Q: What surface does this antibody Fv cover on its target, an HTH cro/C1-type domain-containing protein?

Target sequence: MKTKHYLQRYIAQKVKYLRKKQNMSQEELSERADLGLKYINQLENQNVNLTIHSLEKVISALELTPEEFFNFDSLEASSDPTDSLSLKRVNMKIKQLPVGKREKILTIFEDLLDSL

Starting heavy and light chains: VH: DVQLQESGPSLVKPSQTLSLTCSVTGDSIKDHAASWIRKFPGNRLEYMGYVSSEGDTYYNPSLKSRISITRDTSKNQYYLDLNSVTTEDTATYYCANGLDAYWGQGTLVTVSA VL: DIVLTQSPATLSVTPGNSVSLSCRASQSISDYLHWYQQKSHESPRLLIKYATRLESGIPSRFSGSGSGTDFTLSINSVETEDFGMYFCQQRFRGTATFGGGTKLEIK

Folding the sequences together gives this model.
């Protein structure tokens, strides 16, 4: 069964961004994480069944804690286009709706958020 | 086993371009980075640069205006071009991959008039 | 650029004795320091990666220590095949660099 891979795609993109920010090859990150030399290439191309254990090794090799890697709450001030694009993209789609549909969608979102 | 083999001219005249090929056997270069390193007379090693598995290049700043590192995954080869050579570029040239764990045997290039 | 300074430039030793080779970085490179051996007419051979990790197939008489700026390669009971050049290499970030090397020669 094919599944949607939003988290896998997010992880692949975040790893690639952080690795390139540190001027690190895919092989270097793989070896620092004590994984096979091709592992990061496969992860970034979404060709690996990522485990939590392997992900922890990768995050550690990037010199981050898991909290720092998955810090979704700090994305509101982020300059990283990848981290903030989903919020911007949703906002743009909402603004493009007719006024009546826009108000309905925003009410539904506020009700959902308030119920959490 | 992965093996790397450098090839190219052993003698180049000043002001010409030095062009070397690194042929890789035993694995595909598609998903690997590779480095070019040279050893001068007197046993000093200089890291020249590398090409990543994504095709990005990183060059030693001292060579940046003269160096080009490329690859052809269909031929399983890496290439080094060094422009405007002088006698100071006389060295043994190596290619390496596996994060510089696997080295070719090296090829001596002499730059002389 | 990160400069690696190796000392001594030449080290003479009688086989069976132990030696230590020094590599100092101009700035902290954490443990991203690697050691190579190059014998006459051979390609460099990786001995130790990440300051302390012995590469597969390298004799256990080789060991590495250090982090930050000061690194040491130790050879316990030097054997005749150990003579040659030893280089440290940093791959912290950006373009790698090598130290100037230490020549290990027979006393």
């Amino acid at each position: 069964m094919k599944t949607k891979h939003y988290l896998q795609r997010y992880i692949a993109q975040k790893v690639k961004y952080l690795r390139k920010k540190q001027n690190m090859s895919q092989e270097e990150l793989s070896e620092r994480a004590d994984l096979g030399l091709k592992y990061i290439n496969q992860l970034e191309n979404q060709n690996v069944n990522l485990t939590i254990h392997s992900l922890e090794k990768v995050i550690s090799a990037l010199e981050l804690t898991p909290e720092e890697f998955f810090n979704f709450d700090s994305l509101e001030a982020s300059s990283d286009p990848t981290d903030s694009l989903s919020l911007k993209r949703v906002n743009m789609k909402i603004k493009q709706l007719p006024v009546g549909k826009r108000e309905k969608i925003l009410t539904i979102f506020e009700d959902l958020l308030d119920s959490l | 086993d992965v093996q790397l083999q450098e090839s190219g001219p052993s003698l180049v005249k000043p002001s010409q371009t030095l062009s070397l090929t690194c042929s890789v056997t035993g694995d595909s270069i598609k998903d690997h980075a590779a480095s070019w390193i040279r050893k001068f007379p007197g046993n000093r090693l200089e890291y020249m640069g590398y090409v990543s598995s994504e095709g990005d290049t990183y060059y030693n700043p001292s060579l940046k205006s003269r160096i080009s590192i490329t690859r052809d995954t269909s031929k399983n080869q890496y290439y080094l071009d060094l422009n405007s050579v002088t006698t100071e570029d006389t060295a043994t040239y190596y290619c390496a991959n596996g994060l510089d764990a696997y080295w070719g045997q090296g090829t001596l290039v002499t730059v002389s008039a | 650029d990160i400069v690696l300074t190796q000392s001594p430039a030449t080290l003479s030793v009688t086989p069976g004795n132990s030696v230590s080779l020094s590599c100092r970085a101009s700035q902290s490179i954490s443990d991203y320091l690697h050691w190579y051996q190059q014998k006459s007419h051979e390609s460099p051979r990786l001995l130790i990666k990440y300051a302390t990790r012995l590469e597969s197939g390298i004799p256990s008489r080789f060991s590495g220590s250090g982090s930050g700026t000061d690194f040491t390669l130790s050879i316990n009971s030097v054997e005749t095949e150990d003579f040659g050049m030893y280089f440290c290499q940093q791959r912290f970030r950006g373009t790698a660099t090598f130290g100037g090397g230490t020549k290990l020669e027979i006393k």

A: It covers a charged patch of helices and connecting loops, including the target's basic R19, K20, R32 and K38 and acidic E27, E28 and E31. Numbering runs sequentially along each chain, not by an antibody scheme. Every structure and binding outcome here is a computed prediction, not a measurement. Each candidate is compared with the parent, the best design so far.

Q: What is the expected effect of light-chain R93G?

A: It is expected to diminish binding greatly. In CDR-L3, R93 rests against the target's Q22 and forms a salt bridge with E63. Glycine offers neither reach nor charge, but the candidate has no reliable pose to show what follows.

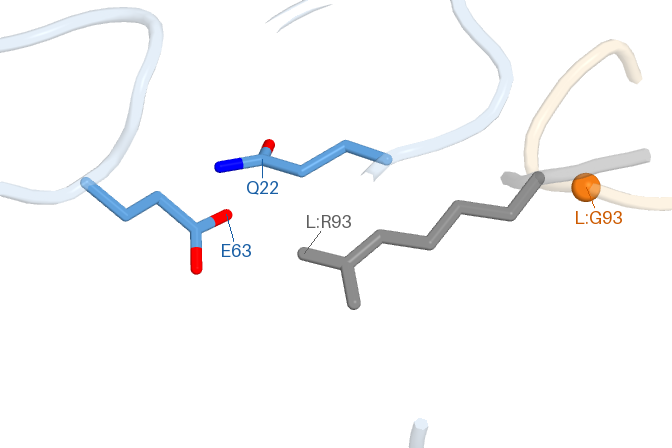
Light-chain R93G near the target's Q22 and E63, with the old side chain gray, the new one orange and target residues blue. Only one of the repeated predictions is pictured each time, with dashes for its possible hydrogen bonds; the description keeps to bonds found in a majority of the models.

Q: Which binds more strongly, light-chain R91G or the parent?

A: The parent, by prediction. This CDR-L3 arginine pairs with the target's E28, and its backbone hydrogen-bonds to R32. Removing the charge may matter, though the candidate's placement is too uncertain to tell.

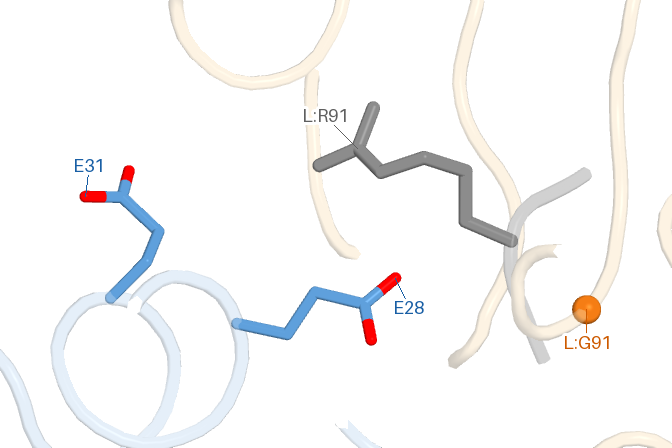
Light-chain R91G with the target's E28 and E31.

Q: How does light-chain R93V alter binding?

A: It erodes predicted binding. Valine is short and uncharged, so it cannot reproduce the salt bridge with the target's E63. Again, no dependable pose emerges.

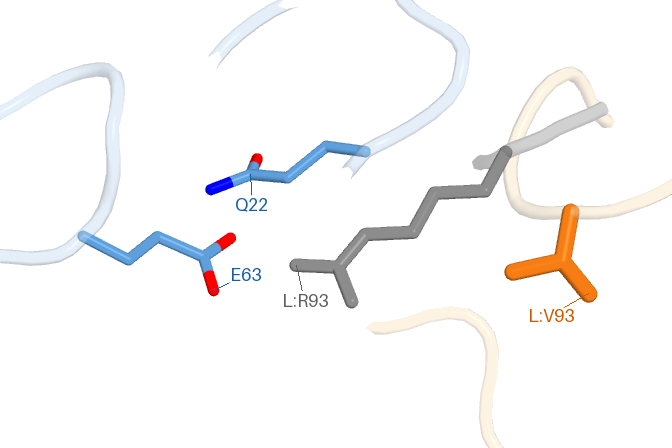
Light-chain R93V, laid onto the parent's pose, with the target's Q22 and E63.

Q: What should heavy-chain H32S do?

A: It is expected to enhance binding, and becomes the parent. The CDR-H1 histidine lies against the target's E27 and hydrogen-bonds to it, while serine only grazes E27 and K38. Neighboring heavy-chain D31 gains a salt bridge with K38, so a smaller side chain may let the loop settle more favorably.

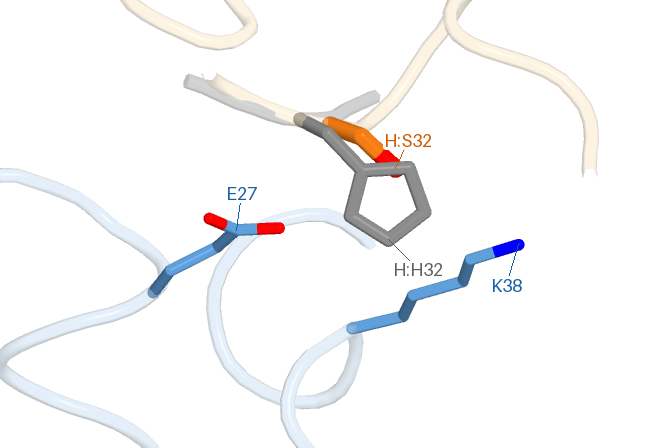
Heavy-chain H32S with the target's E27 and K38.

Q: How does light-chain R91Y rank against this parent?

A: The parent is predicted to bind far more strongly. Its arginine both presses against the target's E28 and pairs with its charge. A neutral ring cannot form that salt bridge, but without a trustworthy pose the cause remains an inference.

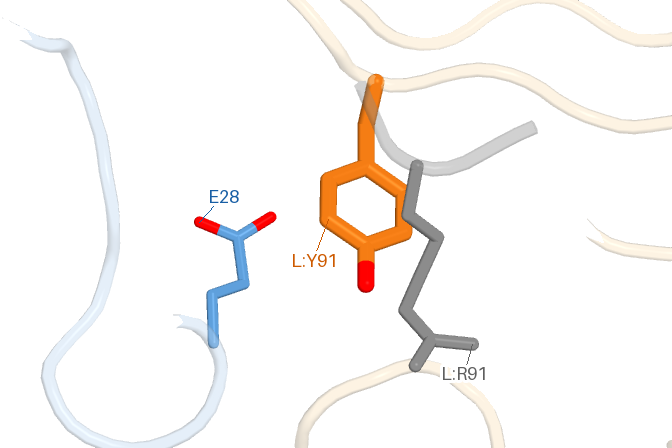
Light-chain R91Y with the target's E28.

Q: What does heavy-chain S53L do to binding?

A: It leaves predicted binding about as is, so serine stays. This CDR-H2 position trades a hydrogen bond with the target's Q26 for packing against E27, K38 and N41 and a backbone hydrogen bond to E27. Heavy-chain Y58 also settles against N23, while heavy-chain E54 loses a salt bridge with K16. Gains and losses seem to cancel.

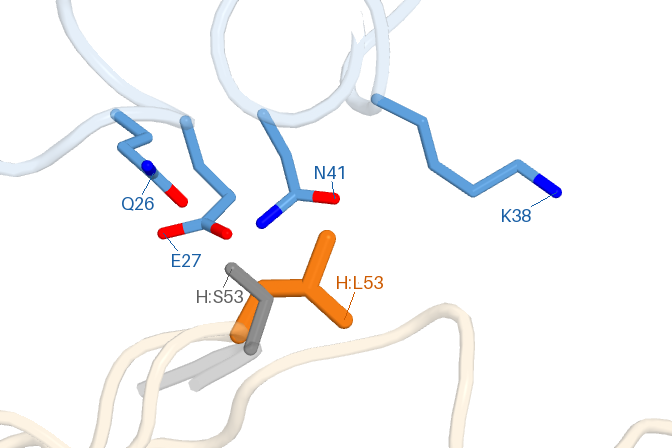
Heavy-chain S53L with the target's Q26, E27, K38 and N41.

Q: What is expected from light-chain R93E?

A: Weaker predicted binding. With its charge reversed, the residue leaves the target's E63 and pairs with K104. Light-chain Y32 and F92 now meet the target's V99, while light-chain Y50 and R91 lose their bonds to E28. Contacts on this other stretch apparently fail to compensate.

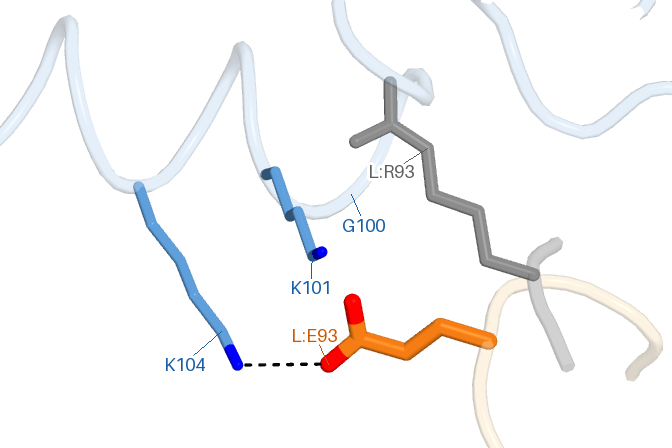
Light-chain R93E, with the parent laid onto the new pose, near the target's G100, K101 and K104.

Q: Which is stronger, heavy-chain A33G or the parent?

A: The candidate appears stronger in the model and becomes the parent. This CDR-H1 residue hydrogen-bonds to the target's E27 through its backbone, as glycine still does. Light-chain Y50 switches its hydrogen bond from E28 to E31. Extra room or flexibility may help, though the contacts do not clearly explain the gain.

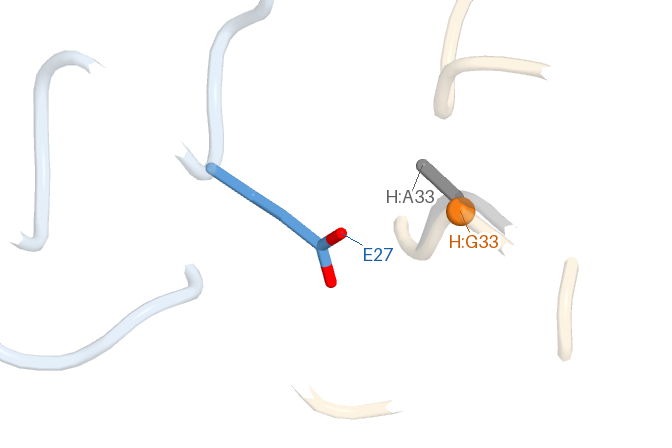
Heavy-chain A33G with the target's E27.

Q: How does light-chain K49H affect binding?

A: It erodes predicted binding. The framework lysine forms a salt bridge with the target's E31, which the shorter, mostly neutral histidine scarcely reaches. Light-chain Y50 also loses its hydrogen bond to E31, suggesting that this glutamate needs a long, positive partner.

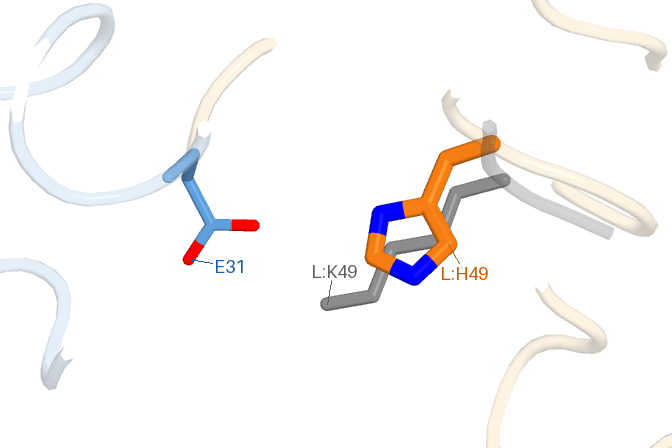
Light-chain K49H with the target's E31.

Q: What effect should heavy-chain Y58Q have?

A: Essentially none is expected, and tyrosine stays. In CDR-H2 it only brushes the target's N23, M24 and S25, and glutamine makes no lasting contact. Light-chain R91 and F92 gain backbone hydrogen bonds to R32 without a net benefit. Position 58 seems peripheral.

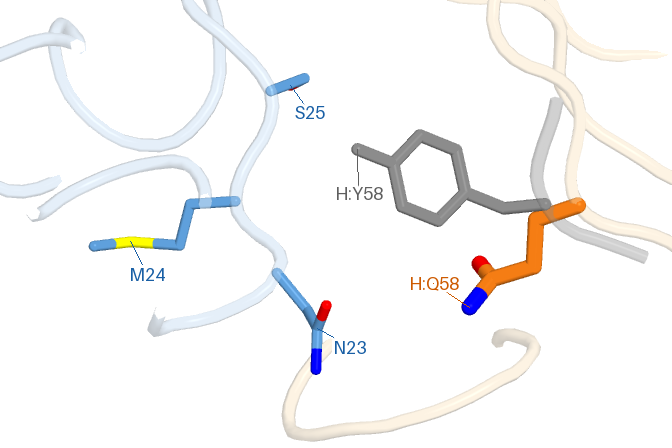
Heavy-chain Y58Q with the target's N23, M24 and S25.

Q: How does light-chain R91S compare with the parent?

A: The parent is predicted to bind more strongly, although its arginine now has little contact with the target's E28. With serine the pose shifts, forming a backbone-to-backbone hydrogen bond with L37. Heavy-chain D27 loses its salt bridge with K38, and heavy-chain Y50 loses hold of S25. Arginine may therefore help position the whole Fv.

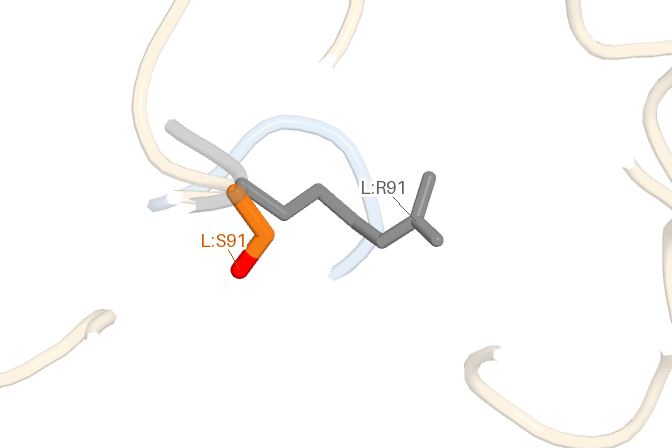
Light-chain R91S, with the parent laid onto the new pose and no target residue close enough to draw.

Q: What does light-chain Y32F do?

A: It weakens predicted binding. Either ring in CDR-L1 lies against the target's R32. Light-chain R91 and F92 gain backbone hydrogen bonds to R32, but hydrogen bonds from heavy-chain Y50 to S25 and light-chain Y50 to E31 disappear. The hydroxyl has no clear target partner in this parent, so its benefit may be indirect.

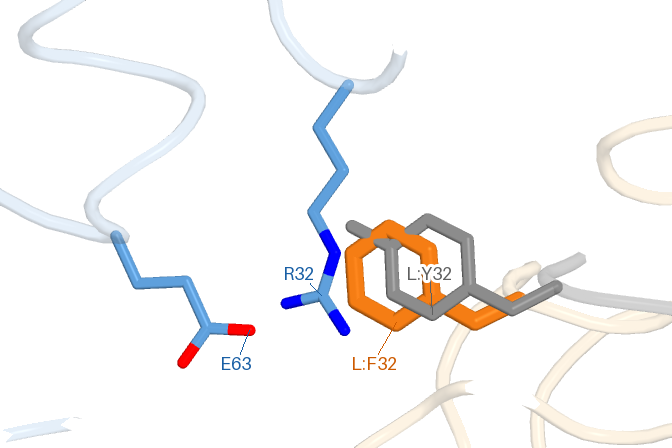
Light-chain Y32F with the target's R32 and E63.

Q: What is the expected effect of heavy-chain A101R?

A: It is expected to enhance binding, and becomes the parent. The CDR-H3 alanine makes no consistent target contact, whereas arginine reaches E31 and forms a salt bridge. The pose shifts: light-chain K49 packs against E31 and light-chain Y50 hydrogen-bonds to E28, while heavy-chain Y50 releases S25 and E27. More positive charge beside this acidic helix plausibly outweighs those losses.

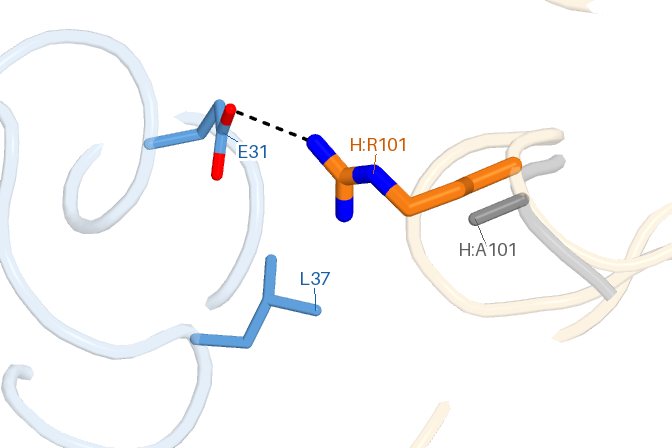
Heavy-chain A101R with the target's E31 and L37.

Q: Which ranks higher, heavy-chain G98S or the parent?

A: Neither; their predicted binding looks equivalent, so glycine stays. Both residues in CDR-H3 merely skim the target's E27 and L37. Heavy-chain D31 exchanges its salt bridge with K38 for packing against N41, apparently an even trade.

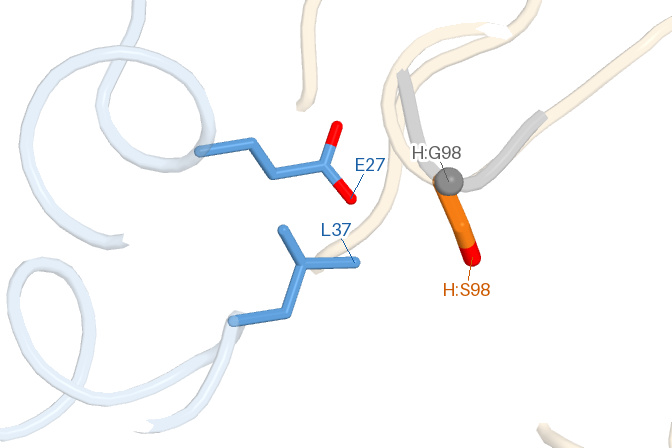
Heavy-chain G98S with the target's E27 and L37.

Q: How does light-chain R93Y alter binding?

A: It erodes predicted binding. Here arginine only grazes the target's Q22 and N23, while tyrosine lies against N23 and makes a backbone hydrogen bond to it. However, light-chain G94 loses its own backbone bond to N23, and light-chain R53 loses a salt bridge with D34. Since this parent lacks the E63 pairing, arginine's advantage may lie partly in supporting other contacts.

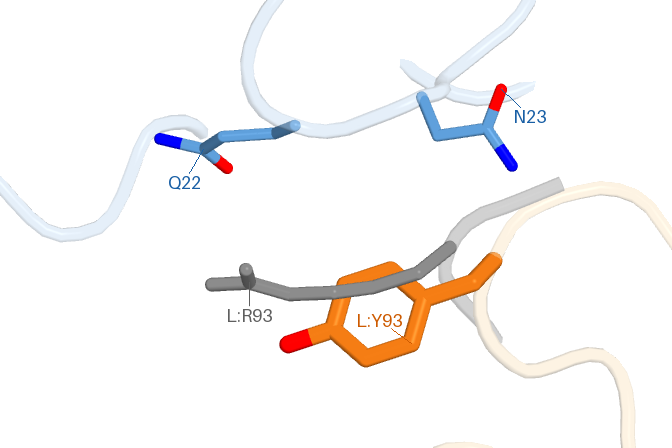
Light-chain R93Y with the target's Q22 and N23.

Q: Which design is best overall?

A: The one with heavy-chain H32S/A33G/A101R and the original light chain. It is predicted to bind far better than the start, with moderate confidence in the modelled interface.

Final sequences: VH: DVQLQESGPSLVKPSQTLSLTCSVTGDSIKDSGASWIRKFPGNRLEYMGYVSSEGDTYYNPSLKSRISITRDTSKNQYYLDLNSVTTEDTATYYCANGLDRYWGQGTLVTVSA VL: DIVLTQSPATLSVTPGNSVSLSCRASQSISDYLHWYQQKSHESPRLLIKYATRLESGIPSRFSGSGSGTDFTLSINSVETEDFGMYFCQQRFRGTATFGGGTKLEIK

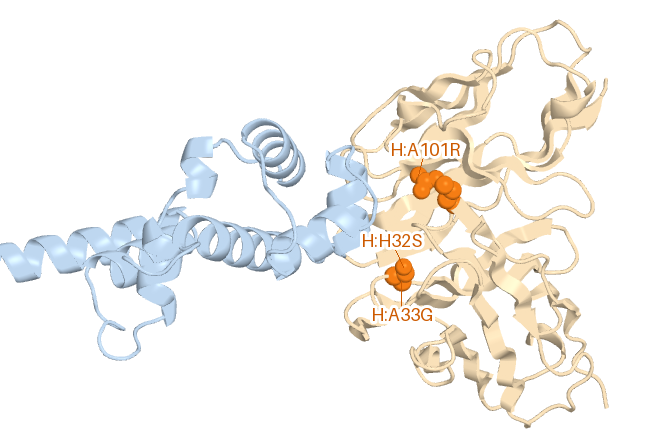
The final complex, with the target pale blue, the binder pale orange and side chains differing from the start as orange spheres.

Q: What does this target want from a binder?

A: The predictions favor matching its charges. Its acidic helix takes long, positive side chains: light-chain R91 at E28, and light-chain K49 and heavy-chain R101 at E31. Its basic residues meet acidic partners, with heavy-chain D27 and D31 at K38, E54 at R19 and K20, and D56 at K20, though these binder positions are not varied. Heavy-chain L99 packs against E27, E28, E31 and L37, while light-chain Y32 and Y50 lie against R32.

Small residues are favored at heavy-chain 32 and 33, near the target's E27, and heavy-chain 53, 58 and 98 tolerate the changes tried. The predictions argue against replacing light-chain R91 or R93, even where they seem to touch little, swapping light-chain K49 for histidine, or removing the hydroxyl of light-chain Y32.